Engineer: The target is a DUF5666 domain-containing protein from Clostridium.

Target sequence: MKMKTFLIAFLISTIAFTQIPKAIFTSNIYKQGIYDISEVLEFNATAKLLTPRNVTSLSITDSNGNQKFYKRFDTIDEIINLGTIKEGDIISIIGKGEIAITRTE

Starting minibinder sequence: SNELSAAEISVLSAAGIQYAQALLDVSMALAKLDDSEFKGMTRSEVIKAHLKNLEKDIKAYEKLAKKTGKKNDKRQVVVLKAAYKYYKSLQ

Modelled complex:
């Protein structure tokens, strides 16, 4: 019972695509979803898992469909370099955790 | 336009495969945790569960995309179908 209901909710949370706003100057917190990058100027960023005991992955797919980044976060507050993020990239966050994405340049 | 180009479909299909891979990876990590809804499930059982949920979601989003004509609803269908096809290839 619990597993079937939760799996449906877990999979149903495949959220409609969301645009990330222009001019990201600080960090923002992201939950499960698929996010289009509409920022015209490329930028560097880091990510860290904010929520304990919540296994969560982050992937980045470029505009050609190639995966340029993947990390499953198991450890709270571990800072991971995402590299350069460009317009047209897709960030996919999968799991129940919250991830802070911080623009570094 | 609300129509998806071939290039858009290709990128979304790649994203769908990567989504399925990430979902399986997270699910298998959760299967090892004592208080997880996936506890004790084998990889095959997890894949079967995800296929069942994807089949339901594909039907729902196909109807929604047809009704609304919205580009985002069509994008969702492409992602879900790619994920489904990927999991079927693993069986």

Analyst: Every structure and outcome here is computed by a prediction model, with no binding measured.

Engineer: The first step makes substitutions R75V and V79I in the binder's third helix. What happens?

Analyst: A large predicted loss. In the starting design, both residues rest against target F17, and R75 forms a salt bridge with target D36. The variant cannot be placed reliably on the target. Valine lacks arginine's charge and reach, a likely cause, though V79I may contribute. The starting design remains the running best.

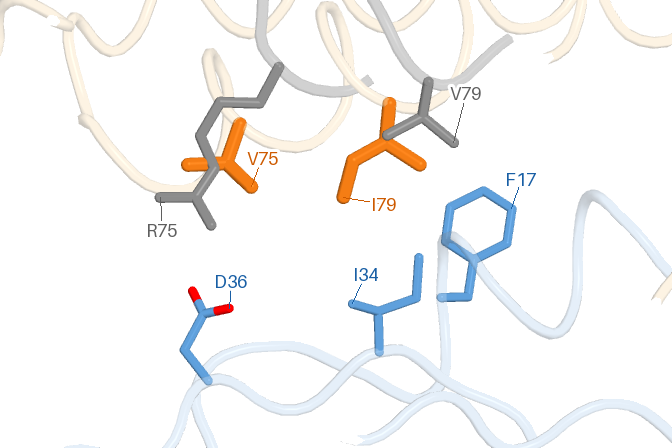
R75V and V79I near target F17, I34 and D36, with old side chains gray, new ones orange and target residues blue. Dashes in these pictures mark polar contacts in a single prediction; the description keeps to bonds found in a majority of the models.

Engineer: What about V26H in the first helix, with N72L in the third?

Analyst: The predicted loss is large. Position 26 leaves target V55 for I94 and G95, while position 72 trades a hydrogen bond to the target's F17 backbone for contact with D36 and S38. The binder shifts, separating its L12 from target F17. Leucine's side chain cannot hydrogen-bond, and histidine may suit valine's nonpolar site poorly.

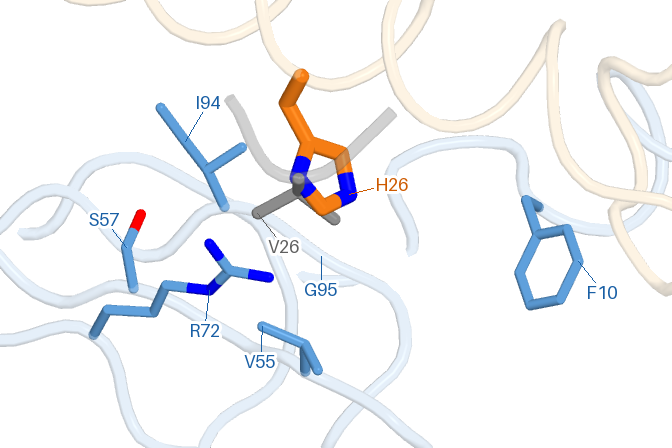
V26H with target V55, I94 and G95.

Engineer: And L33M with E37V, in the loop after the first helix?

Analyst: Essentially no predicted change, so neither is kept. M33, like the leucine, only grazes the target. V37 gives up a salt bridge to target K96, while binder D35 gains one with target R53. The original bridge may be dispensable, or the new one may compensate.

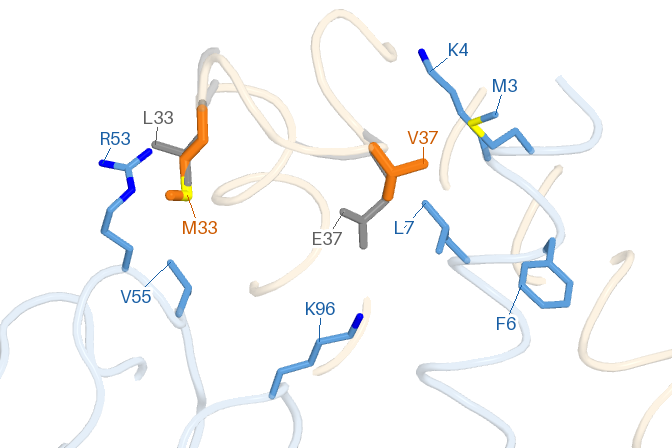
E37V and L33M near target M3, R53, V55 and K96.

Engineer: How does Q18G in the first helix fare with L54Y in the second?

Analyst: It brings a large predicted loss. Binder Q18 hydrogen-bonds to target T61 and the G65 backbone and lies against Q67, whereas binder L54 has no consistent partner. The variant's placement is uncertain. Glycine removes the bonding side chain and tends to loosen helices, which could explain this, although the tyrosine may matter too.

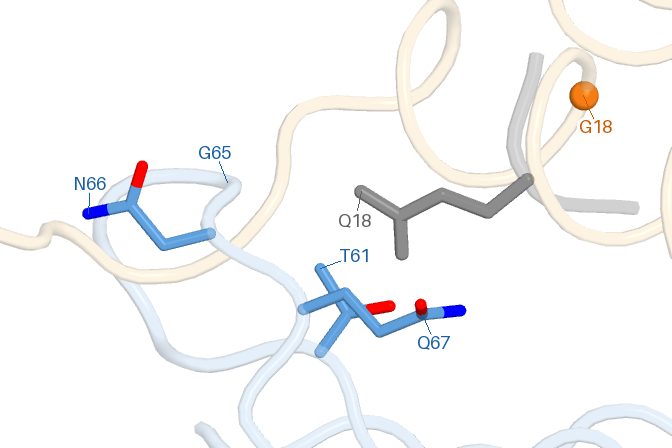
Q18G overlaid on the earlier design's placement, beside target T61, G65 and Q67.

Engineer: Next is A22E in the first helix, with N72F in the third.

Analyst: A large predicted loss, with no dependable binding arrangement. Binder A22 sits against target Y70 and I94, where a longer, charged side chain probably fits badly. Phenylalanine also cannot reproduce the hydrogen bond from N72 to the target's F17 backbone.

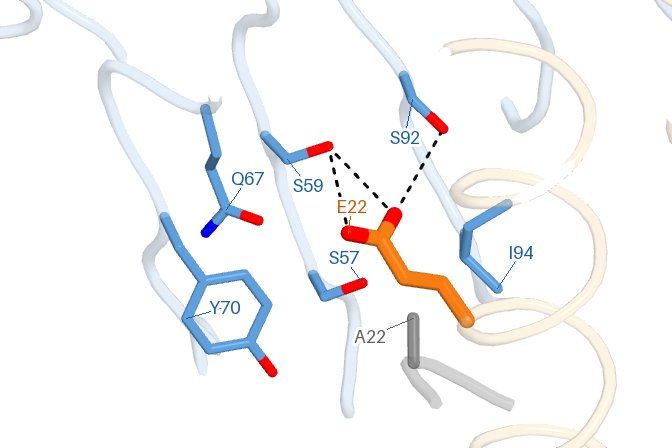
A22E among target S57, Y70, S92 and I94.

Engineer: What do L23F in the first helix and E37W in the loop do?

Analyst: They produce a large predicted loss. Binder L23 contacts target I94 and binder E37 pairs with target K96, but the variant has no trustworthy fit. Since the step containing E37V tolerates losing that salt bridge, aromatic bulk at one or both positions seems the likelier problem.

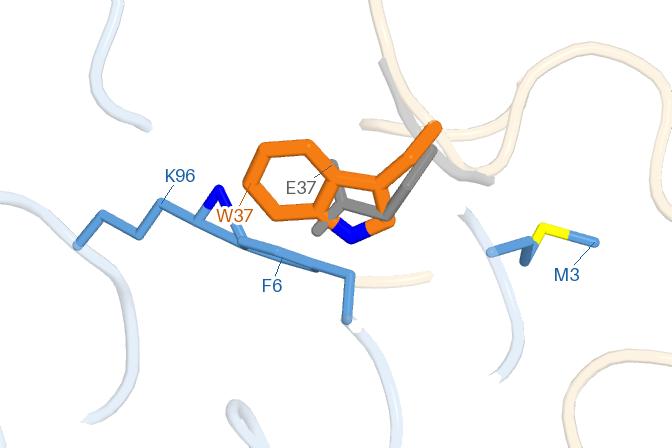
E37W superimposed on the earlier complex, near target M3, F6 and K96.

Engineer: Suppose the loop takes M41L and the second helix takes N53F.

Analyst: The prediction is about level, and the running best stays. L41 picks up a contact with target K4 that methionine lacks. Position 53 keeps target I8 and exchanges L11 for A9. New nonpolar contact here apparently offers little overall.

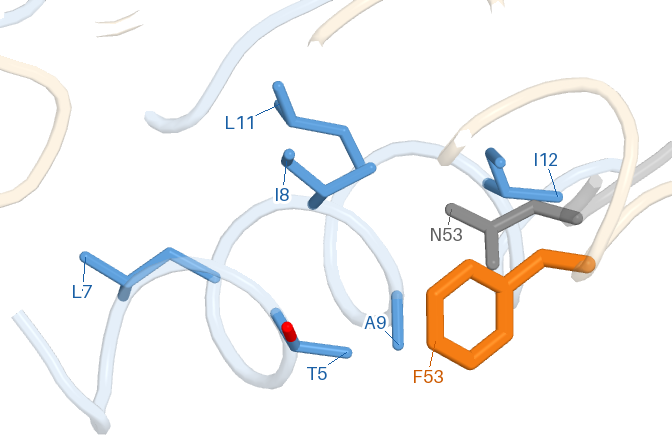
N53F beside target I8, A9 and L11.

Engineer: What comes of K56Y in the second helix and N72V in the third?

Analyst: A predicted loss. Neither lysine nor tyrosine at 56 holds a contact with the target. V72 loses the hydrogen bond to the target's F17 backbone, and the binder sits differently. All three replacements for N72 lack its polar amide, suggesting that it helps orient this design, though each comes with another substitution.

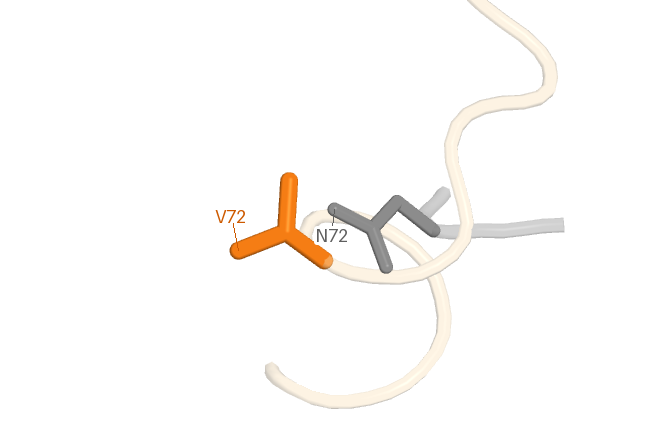
N72V, with the old binder overlaid on the new placement.

Engineer: How about N2D near the binder's amino terminus, with Q76I in the third helix?

Analyst: That step gives a large predicted loss. Position 2 stays off the interface, and position 76 loses its faint contact with target I15, A16 and F17. The binder moves, gaining some contacts but parting its L30 from target V55 and its V79 from target F17. The local changes alone hardly explain so large an effect.

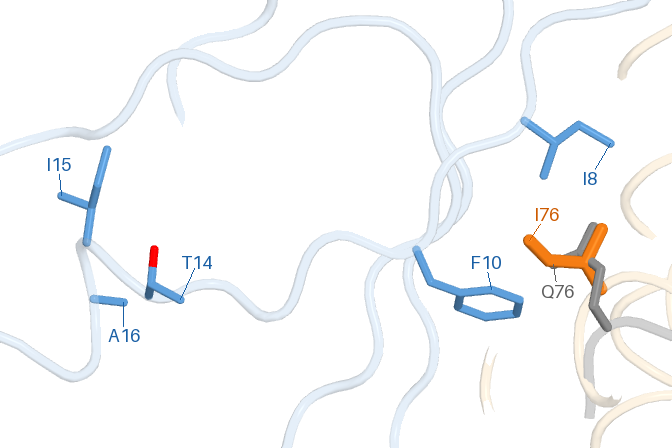
Q76I near target T14, I15 and A16.

Engineer: And Q76M, paired with D57K in the second helix?

Analyst: Again the predicted loss is large. Binder D57 only brushes target I12, and Q76 is similarly light against target I15 through F17. The variant has no reliable placement. Reversing a charge or removing the amide might matter, but these sparse contacts leave the cause open.

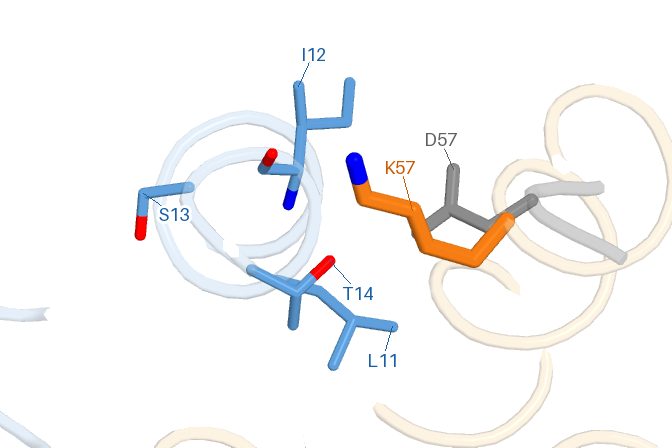
D57K laid onto the earlier complex, near target L11, I12, S13 and T14.

Engineer: What follows from A29M in the first helix and R75G in the third?

Analyst: A large predicted loss, leaving the binding arrangement unresolved. Binder A29 lies against target R72, where methionine may be too bulky. Glycine at 75 can neither pair with target D36 nor cover F17, and it may weaken its own helix.

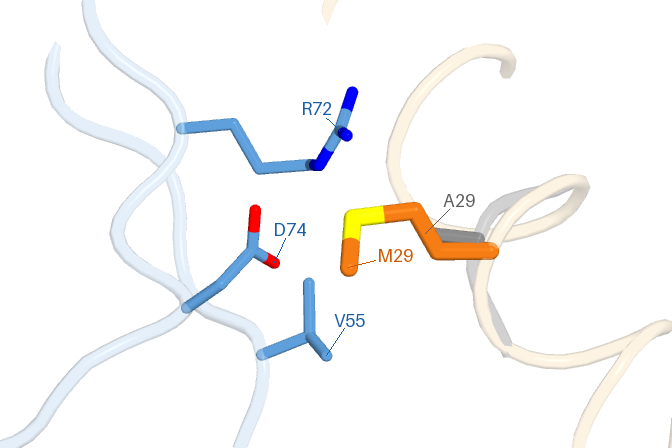
A29M overlaid on the earlier complex, beside target V55, R72 and D74.

Engineer: This step puts V26W and L30F together in the first helix.

Analyst: The pair shows a large predicted loss. Both original residues touch target V55 from successive helical turns, and with the two rings the model finds no convincing fit. Crowding is plausible. Together with V26H, this suggests that position 26 prefers a compact aliphatic side chain.

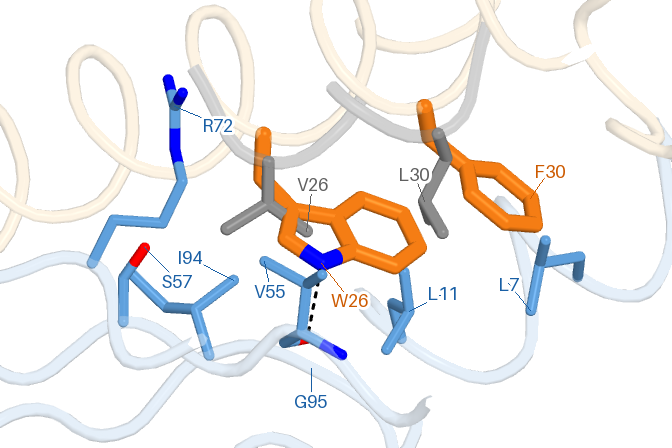
V26W and L30F around target V55, S57, R72 and I94.

Engineer: What about L54M in the second helix with R75A in the third?

Analyst: Another large predicted loss. Position 54 has no lasting target contact either way, while A75 loses both target D36 and F17. The binder shifts, and its V79 also leaves F17. Valine, glycine and alanine at 75 all accompany large losses, which points to the long, positive arginine without isolating it.

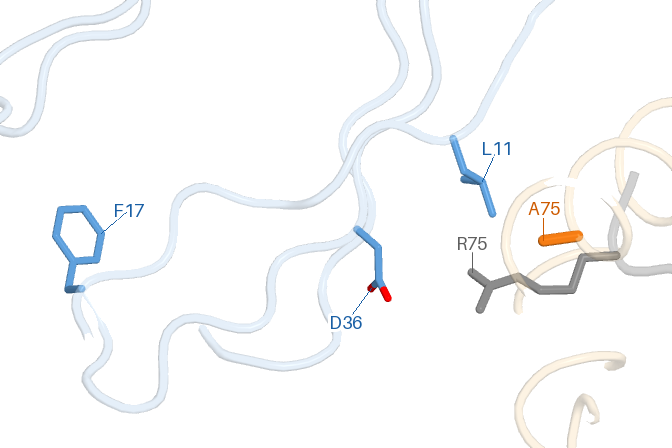
R75A with target L11, F17 and D36.

Engineer: And Y19H in the first helix, combined with R75V?

Analyst: The predicted loss is large here too. Binder Y19 leans on target I94, and histidine offers a smaller, more polar ring. R75V again removes the partner for target D36. With the variant's position uncertain and R75V present, this says little about histidine alone.

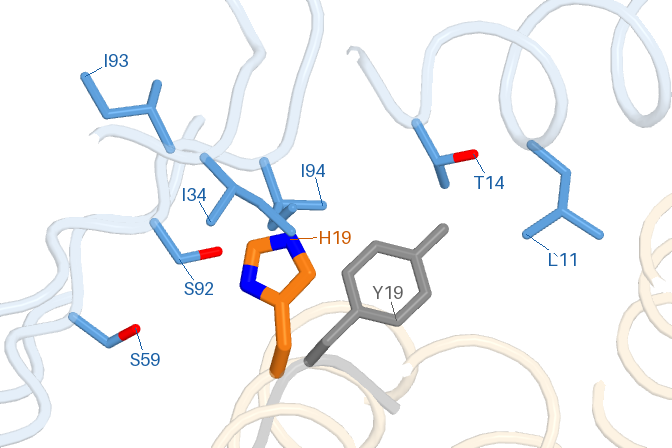
Y19H superimposed on the earlier complex, near target I34, S92 and I94.

Engineer: How do L23Q in the first helix and F38W in the loop fare?

Analyst: They give a predicted gain and are carried forward as the running best. Q23 retains leucine's contact with target I94, while position 38 moves from target L7 to I12 and S13. As the binder shifts, its V26 adds target S57 and R72, and its D35 forms a salt bridge with target R53. Some packing disappears: binder L12 and R75 against target F17, and binder Q18 against target T61. Flexible glutamine and the broader tryptophan ring may favor this seating, but their effects cannot be separated.

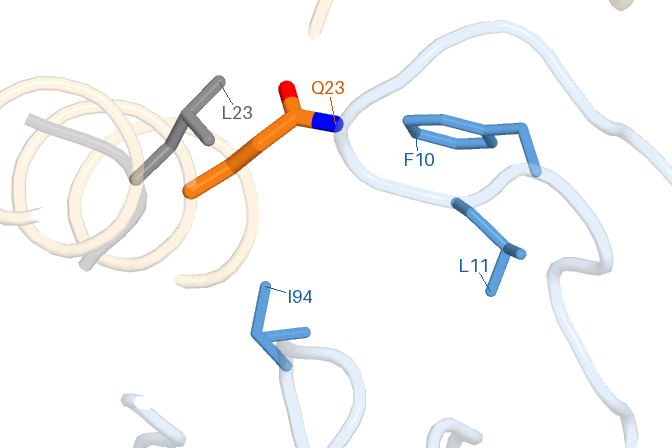
L23Q beside target F10, L11 and I94.

Engineer: On that design, what do K56H and Y61M in the second helix do?

Analyst: They bring a predicted loss and are dropped. Position 56 has no stable target contact before or after, and position 61 loses a glancing one with target A9. The binder shifts, taking its V26 away from target R72. The tyrosine may help position the helices, but the direct contacts explain little.

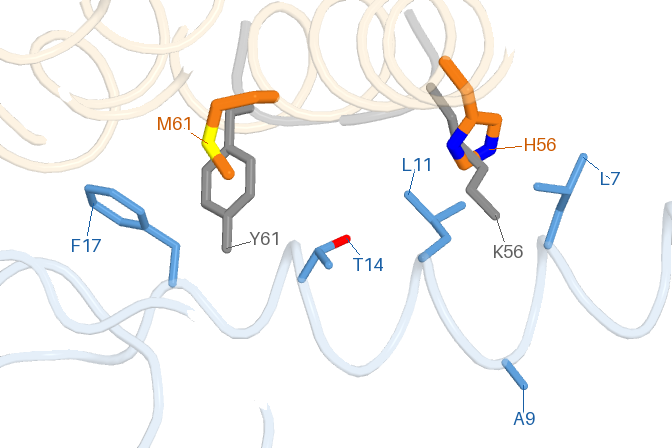
Y61M and K56H near target L7, A9, L11 and F17.

Engineer: What about Y19R and L30F, both in the first helix?

Analyst: A large predicted loss, so the running best stands. Binder Y19 now nestles against target F10, I34 and I94, and binder L30 meets target V55. The variant cannot be positioned with confidence. Arginine's charge probably suits that nonpolar patch poorly, although L30F also appears in an earlier large loss.

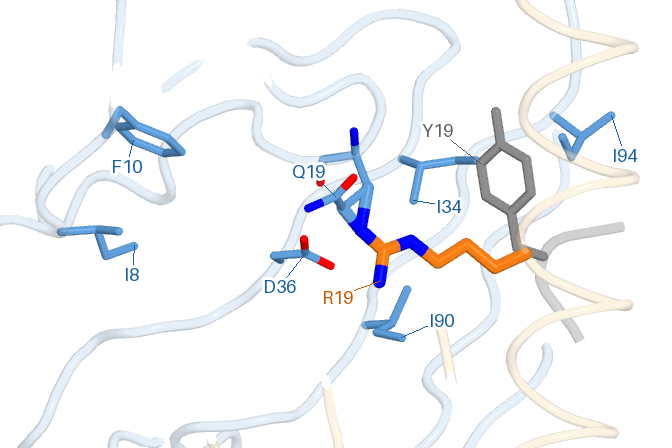
Y19R among target F10, I34, D36 and I94.

Engineer: And V11K with A15V, earlier in the same helix?

Analyst: This is a predicted gain, and both join the running best. V11 touches target S63 and N64; K11 keeps S63, reaches I90 and hydrogen-bonds to the target's G88 backbone. Where A15 only skims target T61 and I90, V15 settles against both and I34. The binder shifts, bringing its Y19 against target I15 and its Q76 into a hydrogen bond with that residue's backbone. Lysine's reach and valine's filling of spare room may both help.

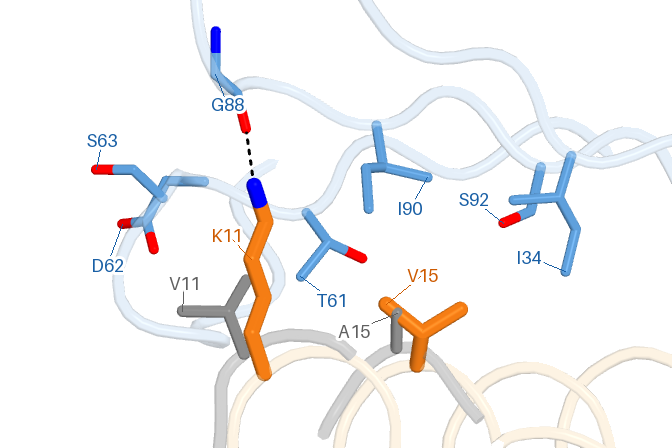
V11K and A15V with target I34, T61, S63, G88 and I90.

Engineer: Which design is best overall?

Analyst: The one carrying V11K, A15V, L23Q and F38W. It shows a large predicted gain over the start, with a confidently modelled interface.

Final sequence: SNELSAAEISKLSAVGIQYAQAQLDVSMALAKLDDSEWKGMTRSEVIKAHLKNLEKDIKAYEKLAKKTGKKNDKRQVVVLKAAYKYYKSLQ

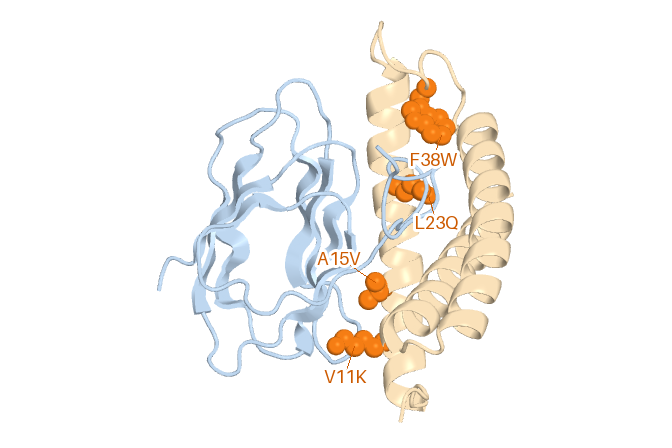
The whole final complex, with the target pale blue, the binder pale orange and side chains that differ from the start as orange spheres.

Engineer: What does this target want from a binder?

Analyst: The predictions favor a first helix fitted closely to the target's strands. That means a long side chain with a hydrogen-bonding tip at 11, valine at 15 against target I34 and I90, and tyrosine at 19 against target I15 and I94. Alanine suits 22 and 29, glutamine fits at 23, and aliphatic residues at 26 and 30 cover target V55. For polar anchors, binder Q18 bonds to target T61 and G65, and binder D25 to target Y70 and R72.

Beyond that helix, the favored design has tryptophan at 38 against target I12, arginine at 75 paired with target D36, and binder Y61 and Q76 hydrogen-bonding to the target's I15 backbone.

Because the substitutions come in pairs, individual preferences remain inferences. The predictions argue against rings at binder positions 23, 26 and 30, charge at 19 or 22, extra bulk at 29, and removing the polar groups of Q18, N72, R75 or Q76.